# Side-chain replacements in a minibinder against a DUF6285 domain-containing protein

Target, a DUF6285 domain-containing protein from Gammaproteobacteria: MTQPNAHELLEIARATLLEQLLPALPGELRYPALMIANAMAIAARENRLGAQAEDQEQARLAALVDDAPSTLPDLRRQLARAIRQGSHDAPQTRRTLVETLRQITVARLAISNPKALP

Starting minibinder: SGAGRRIVNLAKKIAQAVLKKIENEPNEKKAYKIFLKGLKILRGIANAEKDPEVKQKLKGVADRSIYESILIFQTKGFPVAPLKAFKIAEAR

Here is the predicted structure of the unmutated complex.
Amino acid sequence: MTQPNAHELLEIARATLLEQLLPALPGELRYPALMIANAMAIAARENRLGAQAEDQEQARLAALVDDAPSTLPDLRRQLARAIRQGSHDAPQTRRTLVETLRQITVARLAISNPKALP
Amino acid sequence: SGAGRRIVNLAKKIAQAVLKKIENEPNEKKAYKIFLKGLKILRGIANAEKDPEVKQKLKGVADRSIYESILIFQTKGFPVAPLKAFKIAEAR
Repeated sequence: MTQPNAHELLEIARATLLEQLLPALPGELRYPALMIANAMAIAARENRLGAQAEDQEQARLAALVDDAPSTLPDLRRQLARAIRQGSHDAPQTRRTLVETLRQITVARLAISNPKALP
Repeated sequence: SGAGRRIVNLAKKIAQAVLKKIENEPNEKKAYKIFLKGLKILRGIANAEKDPEVKQKLKGVADRSIYESILIFQTKGFPVAPLKAFKIAEAR
């Protein structure tokens, strides 16, 4: 309901830069302007997808521990302690740990740099 | 044996020191280099051990350090380091 959202503001700013400012810039400033526009696009994408990705990450990590904490930082700390103590060393449990961490890594890359996805 | 237990405890302390350095390093490329150097040390210790039971425990320390490092990289928001670390974990 709050409008415009942060990602919408960034998209408007990016469009203004590219459509109105860029044509008026000297040639040596065109590349910096394109880099700023790209940074705005990345930030807008991360803002739009960030809350969803955080919820998914928390759900994925919570499946790896008993009595998962309610916050992602506490959950990460509990999981790190469990890994250190060898709680995920058994082959099937280790496989689940590795697959879960892989899914989180791929999801994060999709937000920050989708072109780097295999 | 007590000597084997001491070697494993030393490896665990080395792993903890490496993880702390990674946690405190804001630069992704430098943090990844710390991870690689630490892993090389831990694997070197494991490879040099002749007692099969101690060697297996040392390999466990090294393996767990990979997963803990990945979790730290993710916590810090690093986009590339976790992917690279997974390729190392898969190469085992």

All structures and effects on binding are computed from a model's assessment of the interface, not measured.

## Helix 3 and its neighbors

Round 1 makes R64N in helix 3, where binder Arg64 lies against target Ile83 and Arg84, hydrogen-bonds to the Arg84 backbone and forms a salt bridge with Asp89. The replacement probably impairs binding. The variant cannot be placed reliably, but asparagine is presumably too short, and lacks the charge, to keep these interactions. The starting design remains the incumbent.

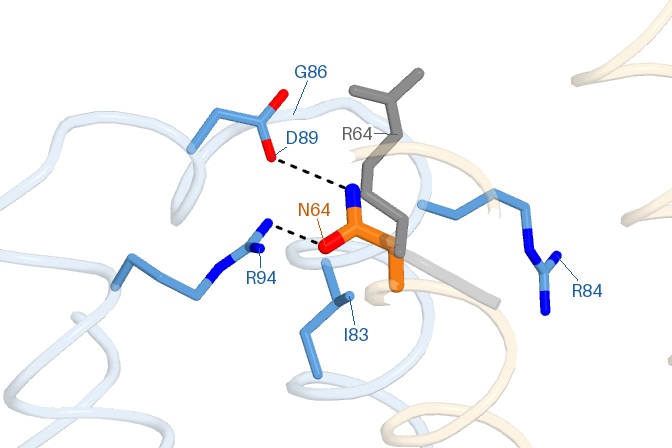
R64N beside target Ile83, Arg84 and Asp89, with the old side chain gray, the new one orange and target residues blue. These views use one predicted model apiece and draw its polar contacts as dashes; the discussion ignores those that don't recur across predictions.

Round 2 tests G77Q at a loop glycine that only grazes target Arg108. The variant is predicted to bind about as well as the incumbent, which is retained. Glutamine makes equally marginal contact, suggesting that this position contributes little.

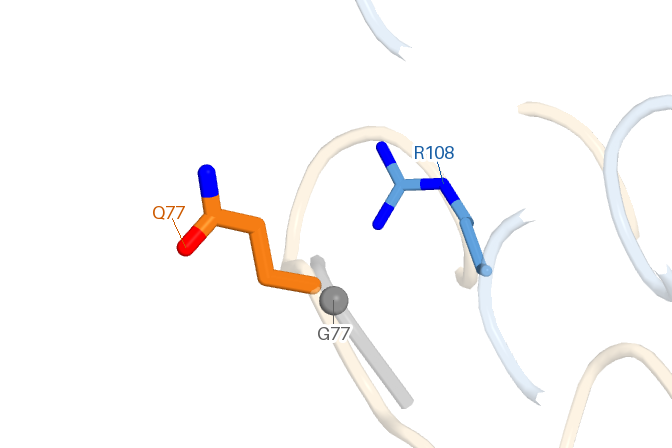
G77Q beside target Arg108.

Round 3 introduces L71D, replacing a leucine that rests against target Arg76, Leu79 and Ala80. With this replacement, binding is expected to weaken greatly. No dependable binding geometry emerges; a likely cause is the cost of stripping water from a carboxylate in a largely nonpolar site.

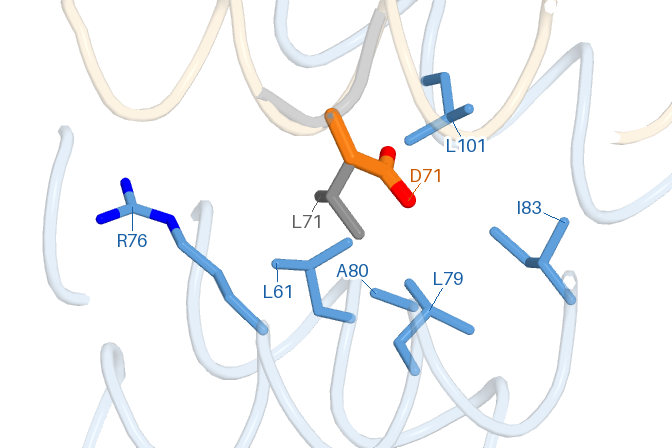
L71D overlaid on the incumbent's pose, with target Arg76, Leu79 and Ala80.

Round 4 makes E68W at a glutamate that contacts target Ile83 and forms a salt bridge with Arg84. The model indicates a weaker interface. The binder's placement is uncertain, although the bulky indole may be hard to accommodate here.

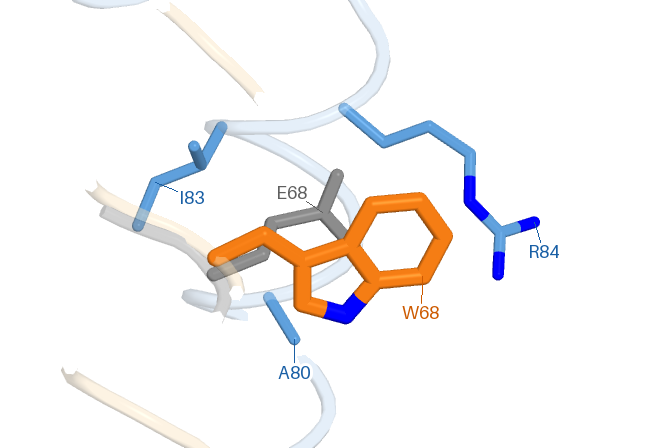
E68W beside target Ala80, Ile83 and Arg84.

Round 5 combines R64A + Y67Q + F86S. Binder Arg64 pairs with target Asp89, while binder Tyr67 covers target Ile83, Arg94, Leu97 and Val98, and binder Phe86, in helix 4, meets target Val98, Leu101 and Arg102. The computed verdict is a severely impaired binder. No reliable complex results, plausibly because so much contact surface is removed, but the loss cannot be assigned to one replacement.

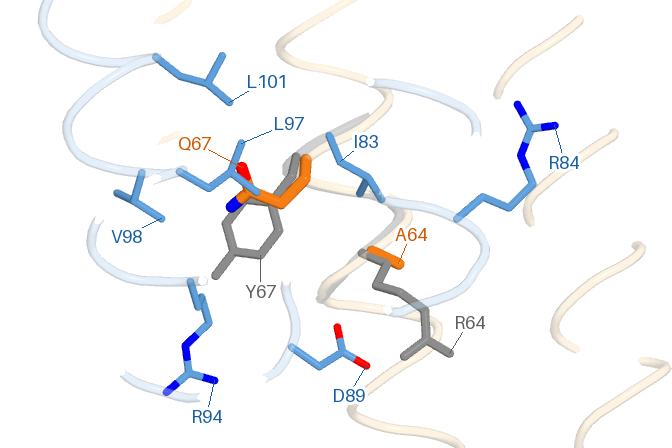
R64A + Y67Q overlaid on the incumbent's pose, with target Ile83, Asp89, Arg94 and Val98.

Round 6 applies Y67F + L71S + F86Y to the residues covering the target's nonpolar surface around Leu79, Ile83 and Val98. The combination probably impairs binding greatly. Its contacts are unresolved. Serine at binder position 71 would forfeit hydrophobic packing, though either aromatic replacement could also contribute.

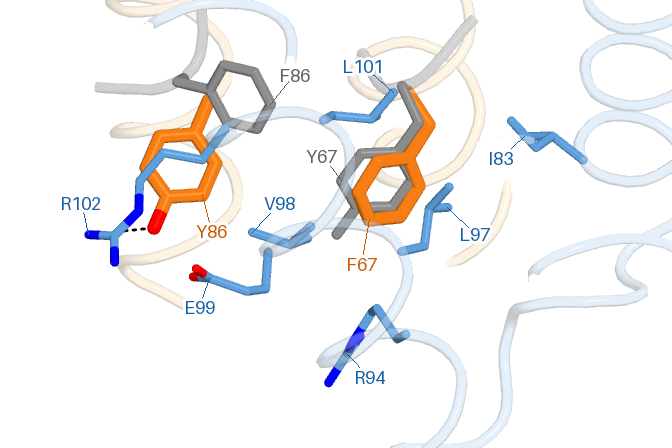
Y67F + F86Y beside target Ile83, Arg94, Val98, Leu101 and Arg102.

Round 7 tests L71Y, again at the leucine facing target Arg76, Leu79 and Ala80. The variant is predicted to bind far worse. It has no well-defined placement. Together with the aspartate result, this suggests a site that needs a nonpolar side chain but cannot fit a large, rigid ring.

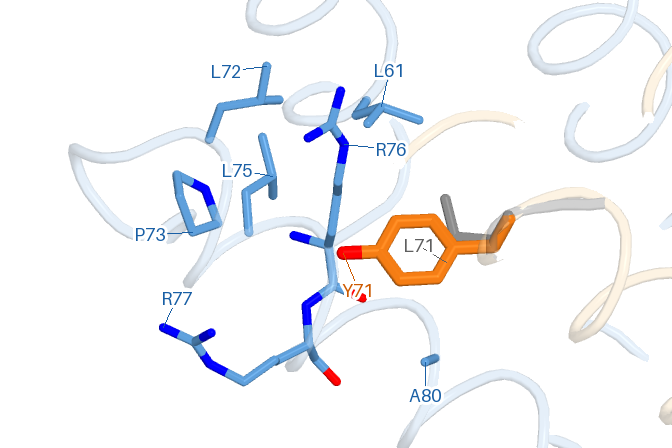
L71Y overlaid on the incumbent's pose, with target Leu75, Arg76, Arg77 and Ala80.

Round 8 makes E68D, shortening the side chain that contacts target Ile83 and pairs with Arg84. If aspartate is introduced, binding is expected to weaken, so the starting design is still the incumbent. The modelled complex is too uncertain to show why, but negative charge alone is apparently insufficient.

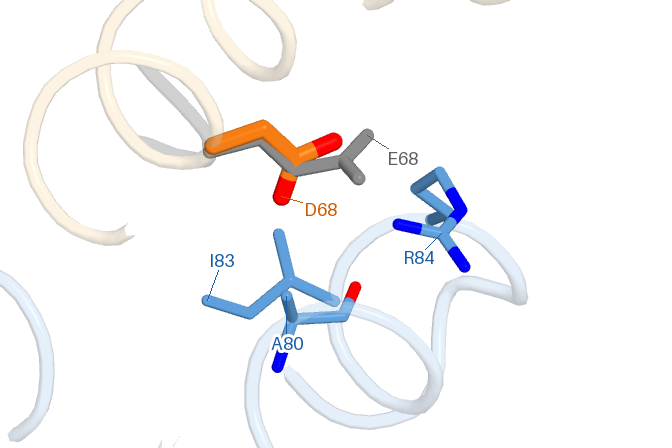
E68D beside target Ala80, Ile83 and Arg84.

## The face shared by helices 3 and 4

Round 9 introduces F86V at the phenylalanine lying against target Val98, Leu101 and Arg102. The model indicates a much stronger interface, and the variant becomes the incumbent. Valine retains contact with target Leu101 and Arg102, while binder Leu83 now reaches target Thr105 and binder Ala89 reaches target Val98. The smaller side chain may let helix 4 settle closer to the target.

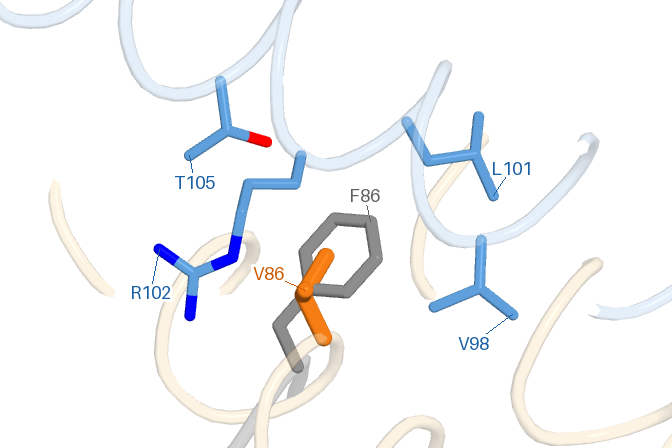
F86V beside target Val98, Leu101, Arg102 and Thr105.

Round 10 adds Y67I + E68D + L71E to this incumbent. The original residues contact, respectively, the target patch around Leu97, target Ile83 and Arg84, and target Leu79 and Ala80. The computed verdict is a severely impaired binder. No trustworthy geometry is obtained. The result echoes the earlier aspartate replacements at binder positions 68 and 71, although individual effects are not separated here.

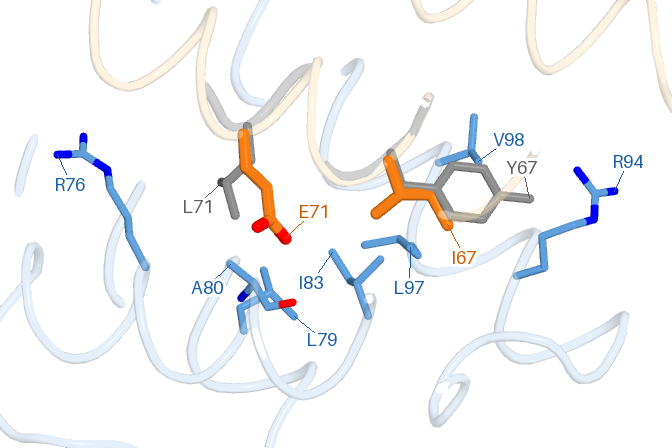
Y67I + L71E overlaid on the incumbent's pose, with target Leu79, Ala80, Ile83 and Leu97.

Round 11 combines Q16H + I70Y + V86M. Binder Gln16, in helix 1, hydrogen-bonds to target Arg84; binder Ile70 and Val86 both touch target Leu101, and the valine also meets target Arg102. The combination probably impairs binding greatly. Histidine scarcely reaches target Arg84, tyrosine hydrogen-bonds to target Thr105 and the Leu101 backbone, and methionine adds contact with target Val98. Meanwhile, binder Gln74 loses its own bond to that backbone and its contact with target Ile104, and binder Arg64 leaves target Gly86. The larger residues may be displacing established interactions.

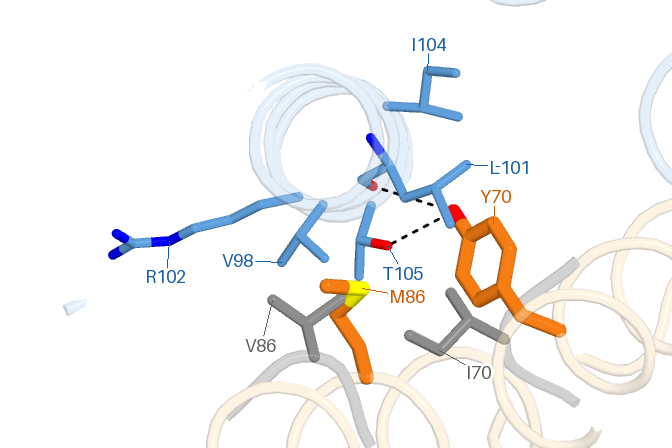
I70Y + V86M beside target Val98, Leu101, Ile104 and Thr105.

Round 12 makes G60N at a helix 3 glycine with no persistent target contact. The variant is predicted to bind better and becomes the incumbent. Asparagine lies against target Asp89, and binder Arg92 gains contact with target Arg94. The benefit may come from a wider interface, or from replacing a flexible glycine within a helix.

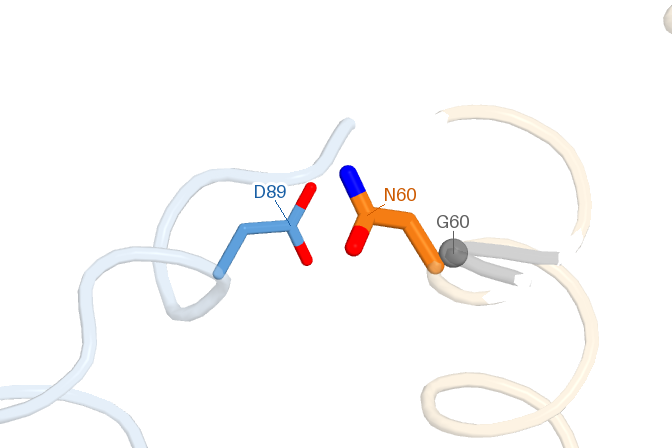
G60N beside target Asp89.

Round 13 tests L71M + P79Y + P82A. Binder Leu71 now contacts target Leu79, Ala80 and Leu101; in helix 4, Pro79 brushes target Leu109 and Pro82 rests on target Thr105. With these replacements, binding is expected to improve, and all three are carried forward. Methionine meets target Arg76 and Leu79, alanine keeps the Thr105 contact, and tyrosine lies along target Arg108 and Leu109, hydrogen-bonding to the arginine. Added aromatic surface, methionine's flexibility and the removal of helical prolines are all plausible contributors, but none is isolated.

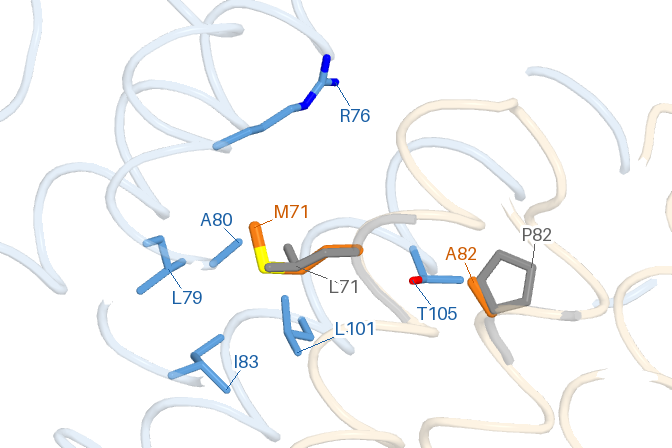
L71M + P82A beside target Arg76, Leu79, Ala80 and Thr105.

Round 14 applies Y67L + T75A + Y79H. Besides making close contact, binder Tyr67, Thr75 and Tyr79 hydrogen-bond to target Arg94, Arg76 and Arg108, respectively. The model indicates an interface of similar strength, and the incumbent stays. Those bonds disappear, but leucine still touches target Ile83, alanine Arg76, and histidine Arg108 and Leu109, while binder Asp63 gains contact with target Arg94. The hydrogen bonds may add little because water competes for them.

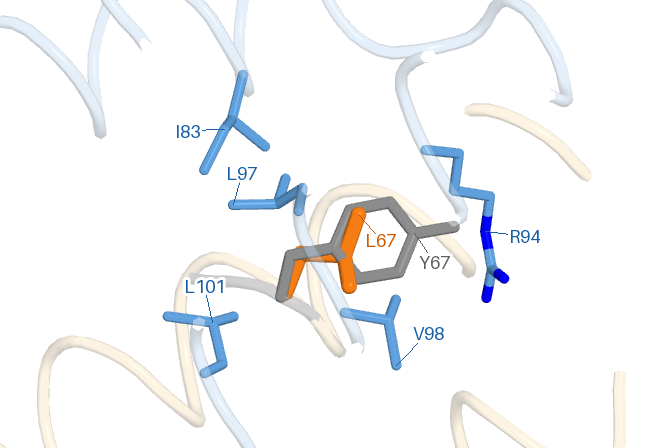
Y67L beside target Ile83, Arg94, Leu97 and Val98.

## Around the target's arginines

Round 15 makes E68N at the glutamate that touches target Ile83 and pairs with Arg84. The computed verdict is an equivalent binder, and the replacement is not adopted. Asparagine contacts target Ala80 and Ile83 without a salt bridge; binder Gln16 also leaves target Arg84, and binder Tyr67 loses its bond to target Arg94. The salt bridge thus seems dispensable in this incumbent. The contacts do not explain why aspartate fares worse, though that test uses the starting design.

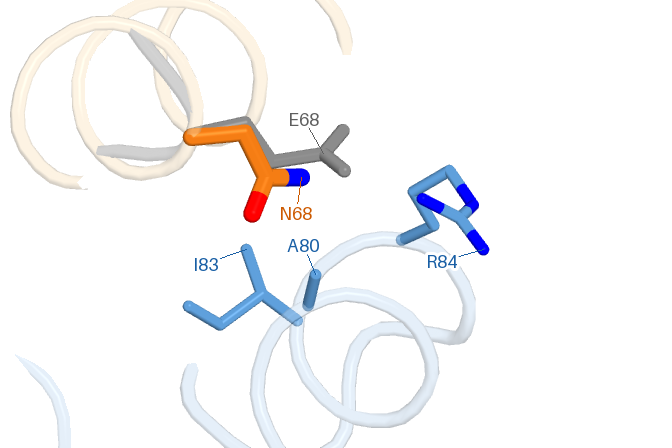
E68N beside target Ala80, Ile83 and Arg84.

Round 16 introduces Y79K at the tyrosine that covers target Arg108 and Leu109 and hydrogen-bonds to the former. The replacement probably impairs binding. Lysine still touches both residues but bonds to target Ser112 instead. Since histidine also lacks the arginine bond and is tolerated in round 14, the likelier causes are positive charge beside target Arg108 or loss of a flat ring.

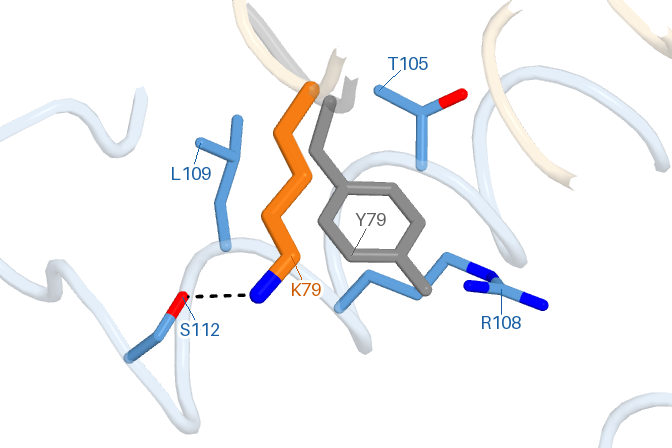
Y79K beside target Arg108, Leu109 and Ser112.

Round 17 tests Y67L alone, replacing the tyrosine that spans target Ile83, Arg94, Leu97 and Val98. The variant is predicted to bind about the same, leaving the incumbent in place. Leucine retains only target Ile83, and binder Asp63 again meets target Arg94. That contact may compensate, or a nonpolar group against target Ile83 may suffice.

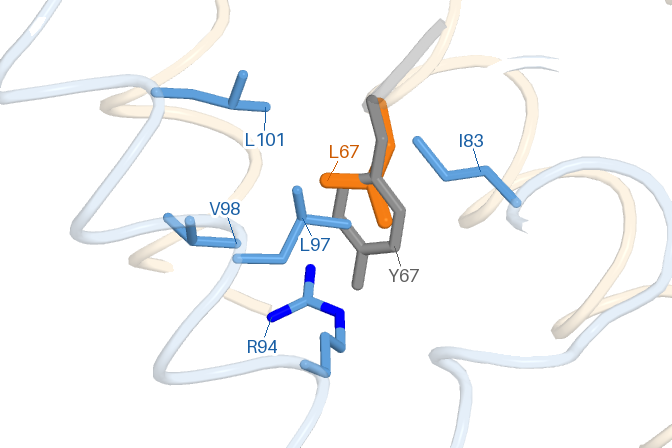
Y67L beside target Ile83, Arg94, Leu97 and Val98.

Round 18 makes Q16D at the helix 1 glutamine resting against target Arg84. If aspartate is introduced, binding is expected to stay about the same, so it is not kept. A salt bridge to target Arg84 forms, while binder Tyr67 loses its bond to target Arg94. An ion pair at the rim may barely repay the cost of shedding water.

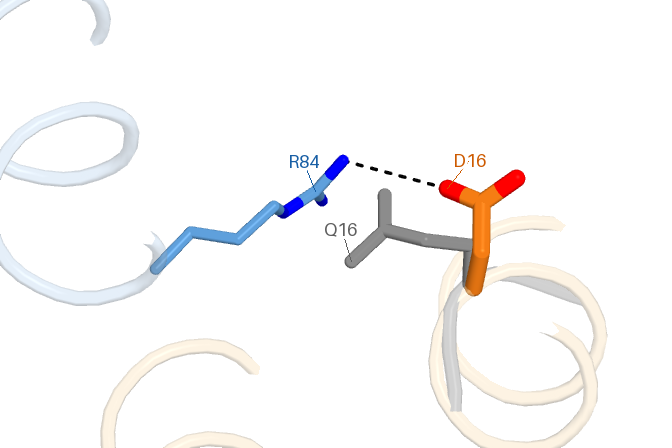
Q16D beside target Arg84.

Round 19 combines Q16R + V54E + R92D. Binder Gln16 touches target Arg84, binder Val54 has no lasting target contact, and binder Arg92 lies against the like-charged target Arg94. The model indicates an essentially unchanged binding strength, and the incumbent stands. The new arginine sits near target Arg84, and neither acidic residue engages the target. Removing one repulsion may offset adding another, or these positions may simply matter little.

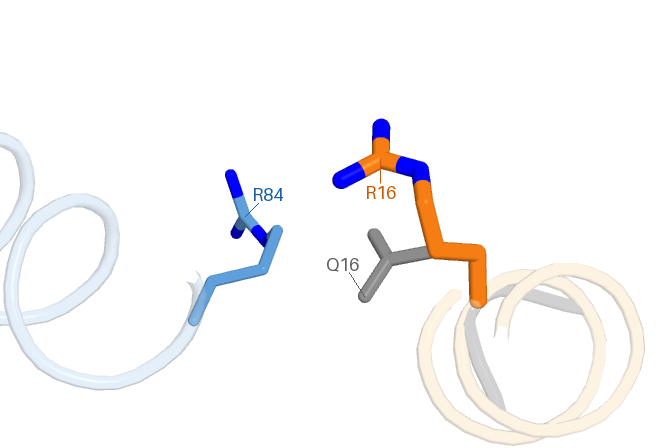
Q16R beside target Arg84.

## The complete interface

The best design comes from round 13 and carries G60N + L71M + P79Y + P82A + F86V. Its interface is modelled with confidence, and it is predicted to bind far better than the start.

Final sequence: SGAGRRIVNLAKKIAQAVLKKIENEPNEKKAYKIFLKGLKILRGIANAEKDPEVKQKLKNVADRSIYESIMIFQTKGFYVAALKAVKIAEAR

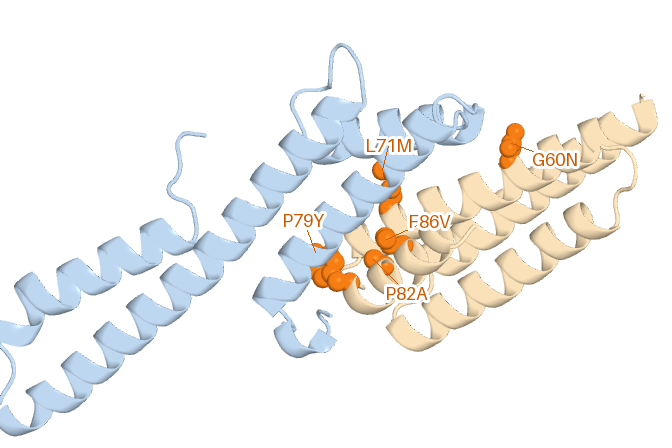
The final complex, with the target pale blue, the binder pale orange and side chains that differ from the start as orange spheres.

The predictions favor a binder whose helices 3 and 4 cover the target's nonpolar surface at Leu79, Ile83, Val98 and Leu101. Binder position 86 prefers compact valine to phenylalanine, the largest single gain. Position 71 suits leucine or methionine, whereas every variant with an acidic, small polar or aromatic residue there fares far worse. Position 67 accepts tyrosine or leucine.

Around this core, the predictions favor binder Arg64 and Asn60 next to target Asp89, and a ring at binder position 79 against target Arg108 and Leu109. Binder position 68 suits glutamate or, in the final design, asparagine. Binder Ile70 and Gln74 seem worth preserving, although neither is tested alone. The replacements to avoid include asparagine at 64, aspartate or tryptophan at 68, and lysine at 79. Added hydrogen bonds and salt bridges do not by themselves ensure better predicted binding; side-chain fit appears to matter more.